Engineer: What surface of the target does the binder cover?

Analyst: The target is a phage family protein, possibly a single domain of it. The covered surface spans a short helix, the strand after it and one face of a longer helix, mixing charged and hydrophobic side chains.

Engineer: Here is the target sequence: MSNTEQQIEKEIQDKGLNAPRLTPDYIDSKIHAIRYLTGDVSPAFANEDYFSTADKSTPCLTICILTLENGFTVTGESACASPENFDKIIGQKIAYENARNKIWQLEGYLLKEKLYNA

And here is the starting design, a 93-residue minibinder: GDDSSDDASSVTADKVQEKYLSKVLKTKDLEQMSNLAFVLLQHVEKLAEMGGDIEHAKKVLEELKAHLEKKIAENDDEDLKDNLEEANALLAQ

How do they meet?

Analyst: The binder's N-terminal loop and first helix lie near target Asp25 to His32. Its second helix crosses target Ile34, Lys93 and Tyr96, and its fourth reaches Lys88, Ile89 and Lys93. All structures and binding effects here are computed, with no experimental measurements behind them.

Engineer: Each step is compared with the template, meaning the best design so far. What does K46R do in the second helix?

Analyst: It is expected to enhance affinity, and it becomes the template. Binder Lys46 forms a salt bridge with target Glu97. Arginine keeps that and also reaches Asp28, while binder His43 shifts its hydrogen bond from target Asp25 to Asp28. The broad guanidinium group probably bridges the acids well enough to offset lying against the positive target Arg100.

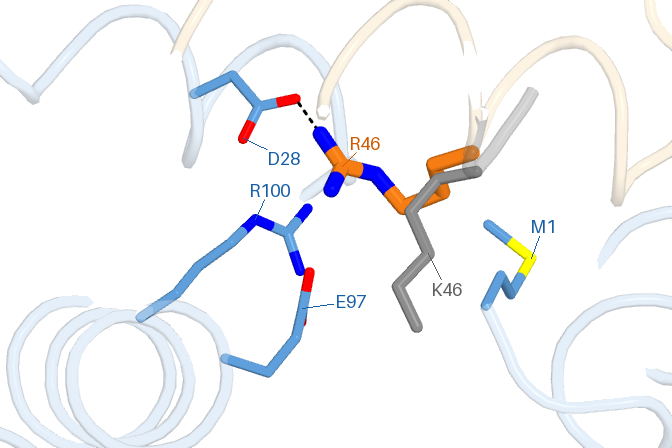
K46R near target Asp28, Glu97 and Arg100, with the old side chain gray, the new one orange and target residues blue. Here and below, any dashes link polar atoms that lie close in one sampled model; a bond that most other predictions lack is treated as absent in the text.

Engineer: What about K19Q, in the first helix?

Analyst: The predicted effect is negative. Binder Lys19 pairs with target Glu69 and hydrogen-bonds to the backbone of Ser29, whereas the shorter, neutral glutamine only grazes them. Binder Val16 also loses contact with Ser29, and binder Lys23 loses a hydrogen bond to target His32. The lysine seems to steady this whole stretch, so it stays.

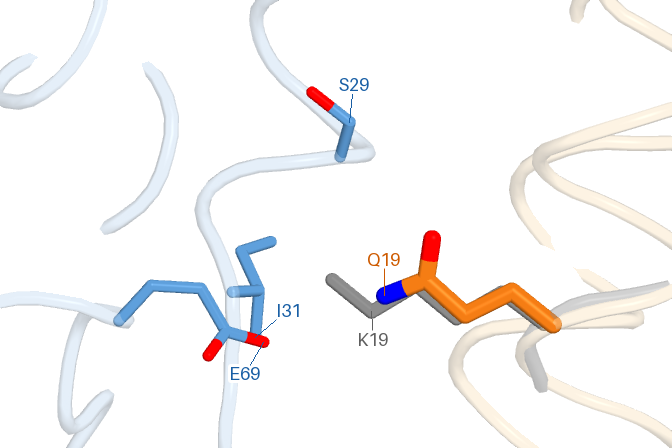
K19Q with target Ser29, Ile31 and Glu69.

Engineer: And if position 46 changes again, with R46I?

Analyst: That gives a poorer predicted binder. Isoleucine still touches target Arg100, but the salt bridges to Asp28 and Glu97 vanish. Relieving the repulsion from Arg100 apparently does not repay that loss.

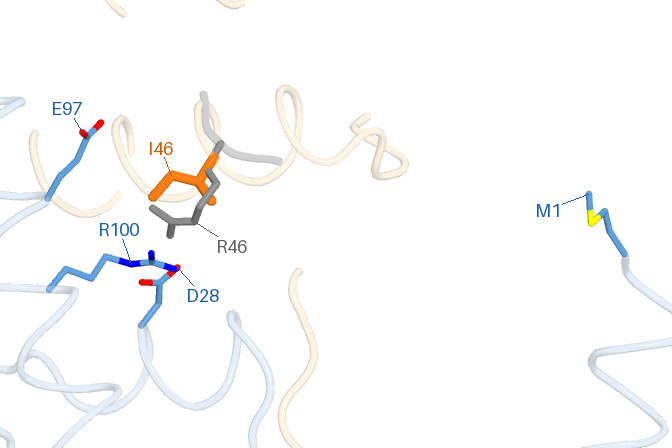
R46I with target Asp28, Glu97 and Arg100.

Engineer: How does F38I fare in the second helix?

Analyst: It is predicted to destabilize the complex severely. The ring of binder Phe38 nestles among target Ile34, Tyr36, Gln92, Lys93 and Tyr96, while isoleucine merely brushes Tyr36 and Gln92. Binder His43 also trades its hydrogen bond to target Asp28 for simple contact. Hydrophobicity alone seems insufficient without the reach and flat face of a ring.

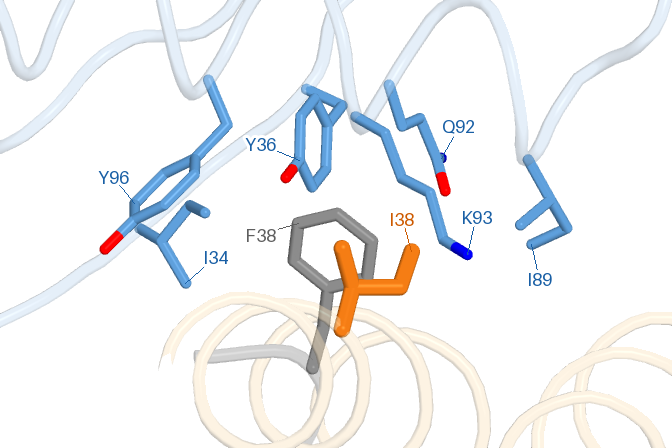
F38I among target Ile34, Tyr36, Gln92, Lys93 and Tyr96.

Engineer: What happens with V16A, in the first helix?

Analyst: This substitution is expected to reduce affinity sharply. Binder Val16 rests against target Asp25 and Ser29. With alanine, the binder has no reliably predicted placement, so its contacts cannot be interpreted. Losing the valine's methyl groups may leave a gap between the helices.

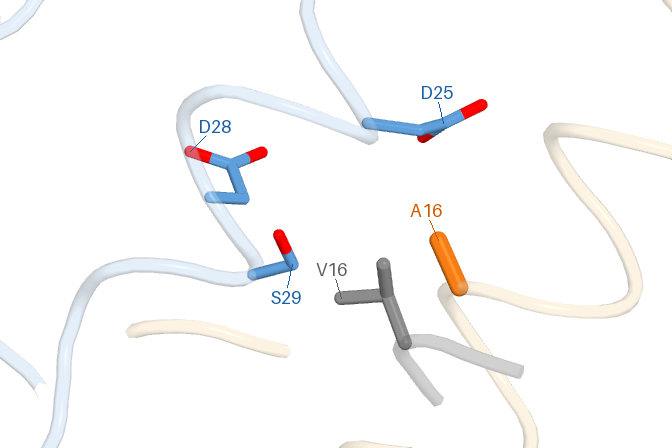
V16A with target Asp25, Asp28 and Ser29.

Engineer: And A13I, a turn earlier?

Analyst: It is predicted to be very harmful. The backbone of binder Ala13 hydrogen-bonds to target Asp25, and with isoleucine the docking becomes uncertain. A bulky, branched side chain might obstruct that close approach, though there is no trustworthy structure to confirm it.

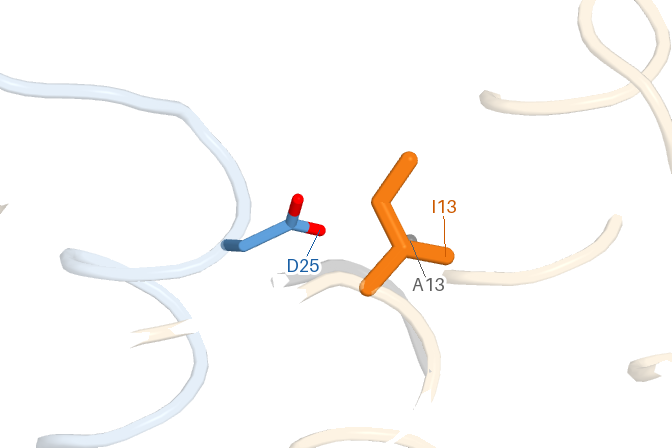
A13I beside target Asp25.

Engineer: The next step is S5P, in the N-terminal loop. What follows?

Analyst: The predicted effect is neutral, and the template stays as it is. Neither serine nor proline at binder position 5 keeps a lasting contact with the target, so stiffening the backbone here seems to matter little.

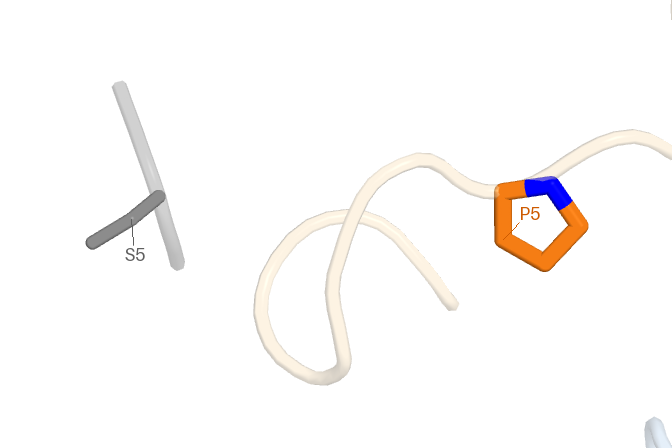
S5P, with the old binder laid onto the new pose and no target residue close enough to draw.

Engineer: What does L36K do in the second helix?

Analyst: It makes a poorer predicted binder. Binder Leu36 only skims target His32 and Ile34, and lysine skims just Ile34, so the contacts explain little. The leucine might support the binder's own fold, but that is conjecture.

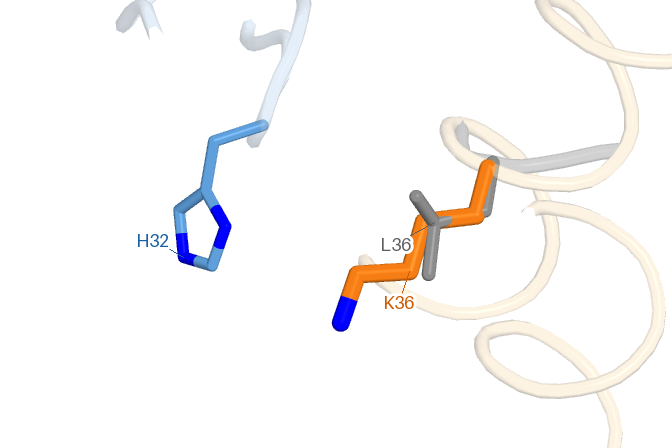
L36K near target His32.

Engineer: Further along that helix, how does Q42R turn out?

Analyst: It is predicted to stabilize the complex and joins K46R in the template. Like the glutamine, binder Arg42 lies against target Lys93 and Tyr96, now with a positive charge close to the lysine's. The contacts give no clear reason for the gain. Arginine may cover the tyrosine ring better, while binder Glu45 and Glu86, both paired with Lys93, may soften the repulsion.

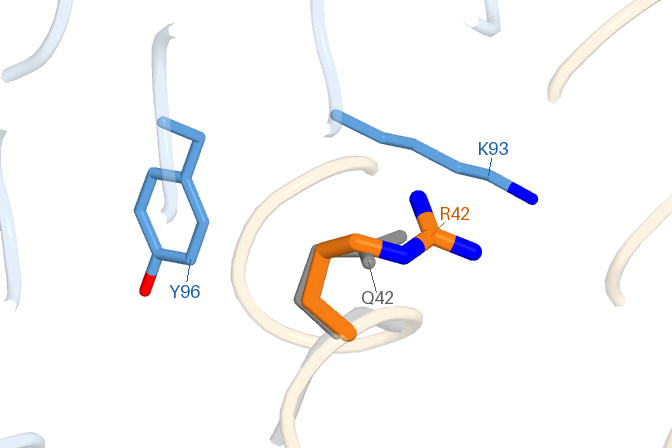
Q42R with target Lys93 and Tyr96.

Engineer: What is the outcome of F38Y?

Analyst: It is expected to reduce affinity, so phenylalanine stays. Binder Tyr38 sits against target Ile34, Tyr36, Gln92 and Tyr96, and adds hydrogen bonds to the backbone of Gln92 and Lys93. Those may not repay the cost of stripping water from a hydroxyl and fitting it in. Taken with the larger predicted loss for isoleucine, this suggests the site prefers a nonpolar ring.

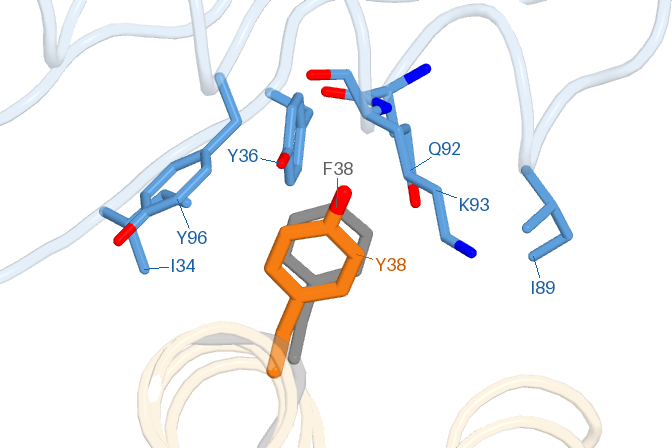
F38Y among target Ile34, Tyr36, Gln92, Lys93 and Tyr96.

Engineer: And G52R, in the loop after the second helix?

Analyst: That one is predicted to be helpful. Binder Gly52 makes no persistent contact, but arginine reaches target Asp25 and forms a salt bridge, the likely source of the gain. The template now carries Q42R+K46R+G52R.

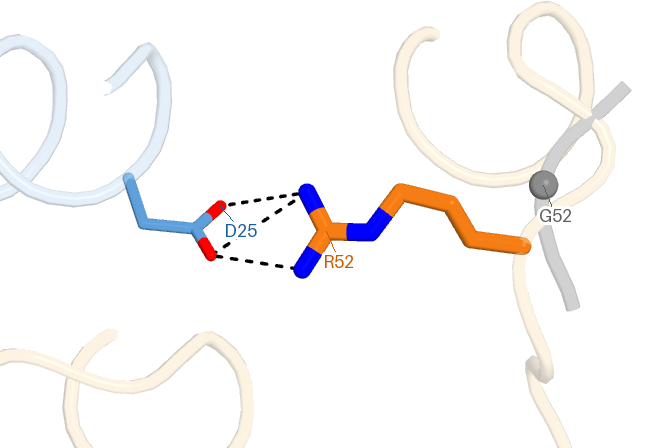
G52R with target Asp25.

Engineer: Back in the first helix, what about V16M?

Analyst: The predicted effect is strongly negative. Where binder Val16 fits against target Asp25 and Ser29, methionine touches Asp28 instead. Since both alanine and methionine fare badly, the site appears to need the size and compact shape of valine.

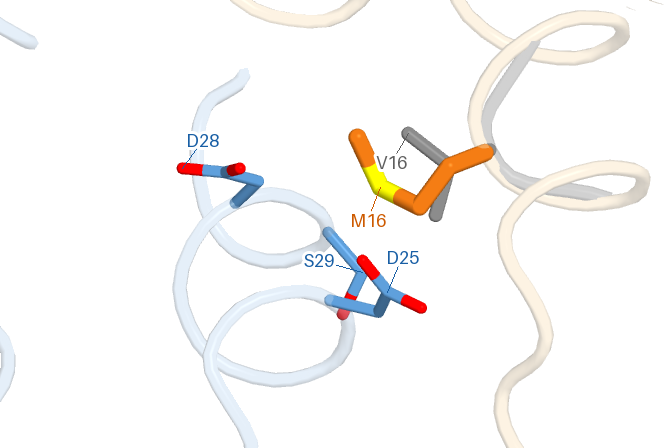
V16M with target Asp25, Asp28 and Ser29.

Engineer: How does R46W compare with the template?

Analyst: It is a far poorer predicted binder. Tryptophan lies against target Pro24, giving up the arginine's salt bridges to Asp28 and Glu97 and its contact with Arg100. Binder His43 gains some packing with target Asp28, evidently too little to compensate. As with isoleucine, a hydrophobic group seems a poor replacement for positive charge here.

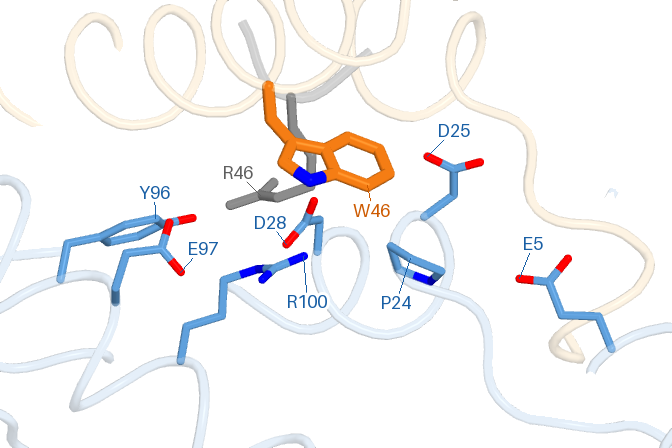
R46W with target Pro24, Asp28, Glu97 and Arg100.

Engineer: What comes of Y20F, in the first helix?

Analyst: It is expected to enhance affinity and is carried into the template. Binder Tyr20 hydrogen-bonds to the backbone of target Asp28 and Ile31, and its ring leans on Ile31. Phenylalanine keeps only the ring contact. As at position 38, the hydroxyl may cost more to bury than its bonds return.

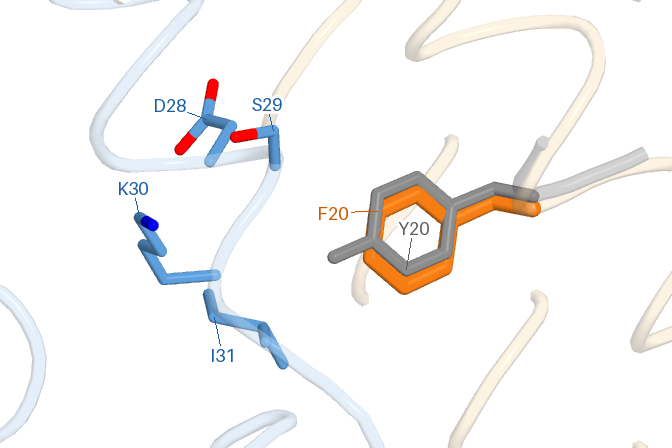
Y20F with target Asp28, Ser29 and Ile31.

Engineer: What about M50A, at the end of the second helix?

Analyst: It is predicted to be harmless, but offers no gain and is not kept. Binder Met50 touches target Asn3 and Pro24, while alanine touches Gln6. The methionine's contacts therefore seem dispensable.

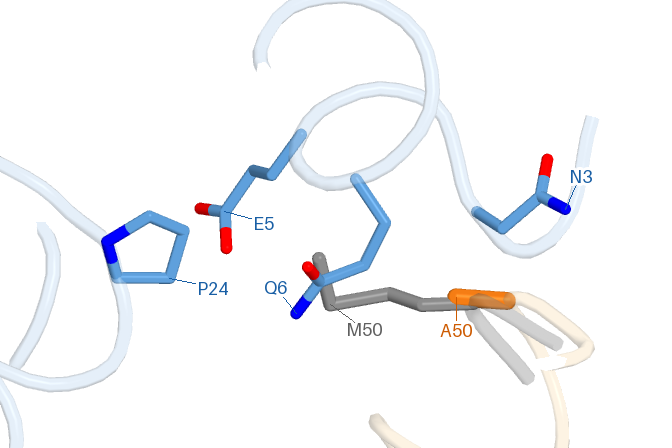
M50A with target Asn3, Gln6 and Pro24.

Engineer: And A8P, in the N-terminal loop?

Analyst: Predicted affinity is essentially unchanged, so alanine remains. Binder Ala8 rests on target Tyr26, and proline extends that contact to Arg21 and Leu22. Touching more of the target brings no evident benefit here.

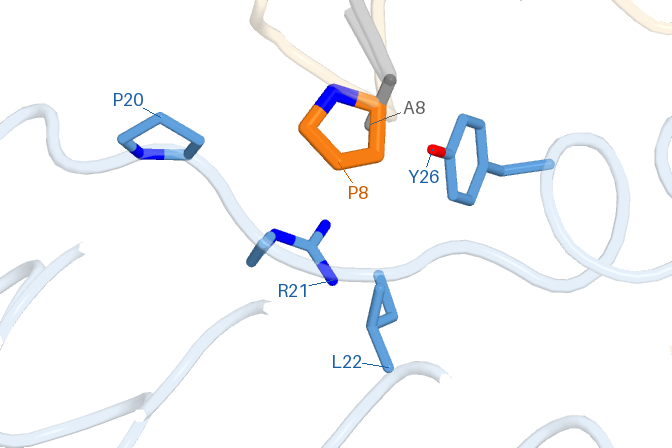
A8P with target Arg21, Leu22 and Tyr26.

Engineer: What does K26A do in the first helix?

Analyst: Its predicted effect is negligible, and the template is unchanged. Neither lysine nor alanine at binder position 26 engages the target consistently, which fits the indifference to losing this charge.

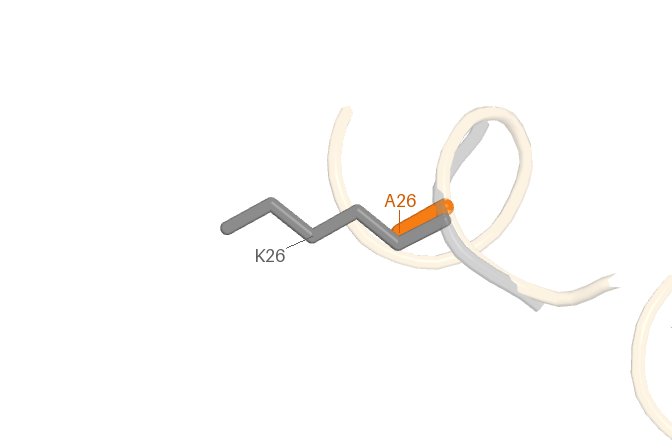
K26A, with no target residue close enough to draw.

Engineer: Which design is best overall?

Analyst: The one carrying Y20F+Q42R+K46R+G52R, a far better predicted binder than the starting design, with a confidently modelled interface. Its sequence is: GDDSSDDASSVTADKVQEKFLSKVLKTKDLEQMSNLAFVLLRHVERLAEMGRDIEHAKKVLEELKAHLEKKIAENDDEDLKDNLEEANALLAQ

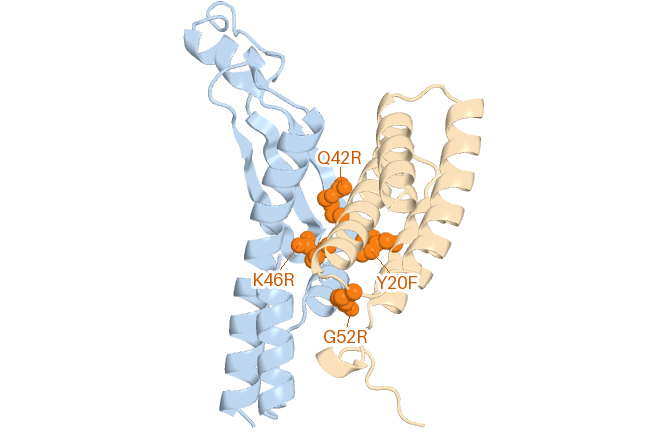
The whole final complex, with the target pale blue, the binder pale orange and the side chains that differ from the start as orange spheres.

Engineer: So what does this target want from a binder?

Analyst: The predictions favor close-fitting nonpolar side chains combined with well-placed positive charges. The nonpolar set is binder Phe38 amid target Ile34, Tyr36 and Tyr96, binder Phe20 against target Ile31, and binder Val16 against target Asp25 and Ser29. Binder Ala13 is best left small, and Leu36 kept, though its role is unclear.

Among the charges, they favor binder Lys19 facing target Glu69, Arg52 facing Asp25, and Arg46 facing Glu97. Arg46 also reaches target Asp28 in earlier models, though not in the final one. Arginine is preferred at binder position 42 too, over target Tyr96, despite the nearby Lys93.

They argue against removing the charge at binder position 19 or 46, shrinking or lengthening Val16, replacing the ring at 38, and choosing tyrosine at 20 or 38 for its extra hydrogen bonds. Binder positions 5, 8, 26 and 50 tolerate the substitutions tried, with no predicted gain.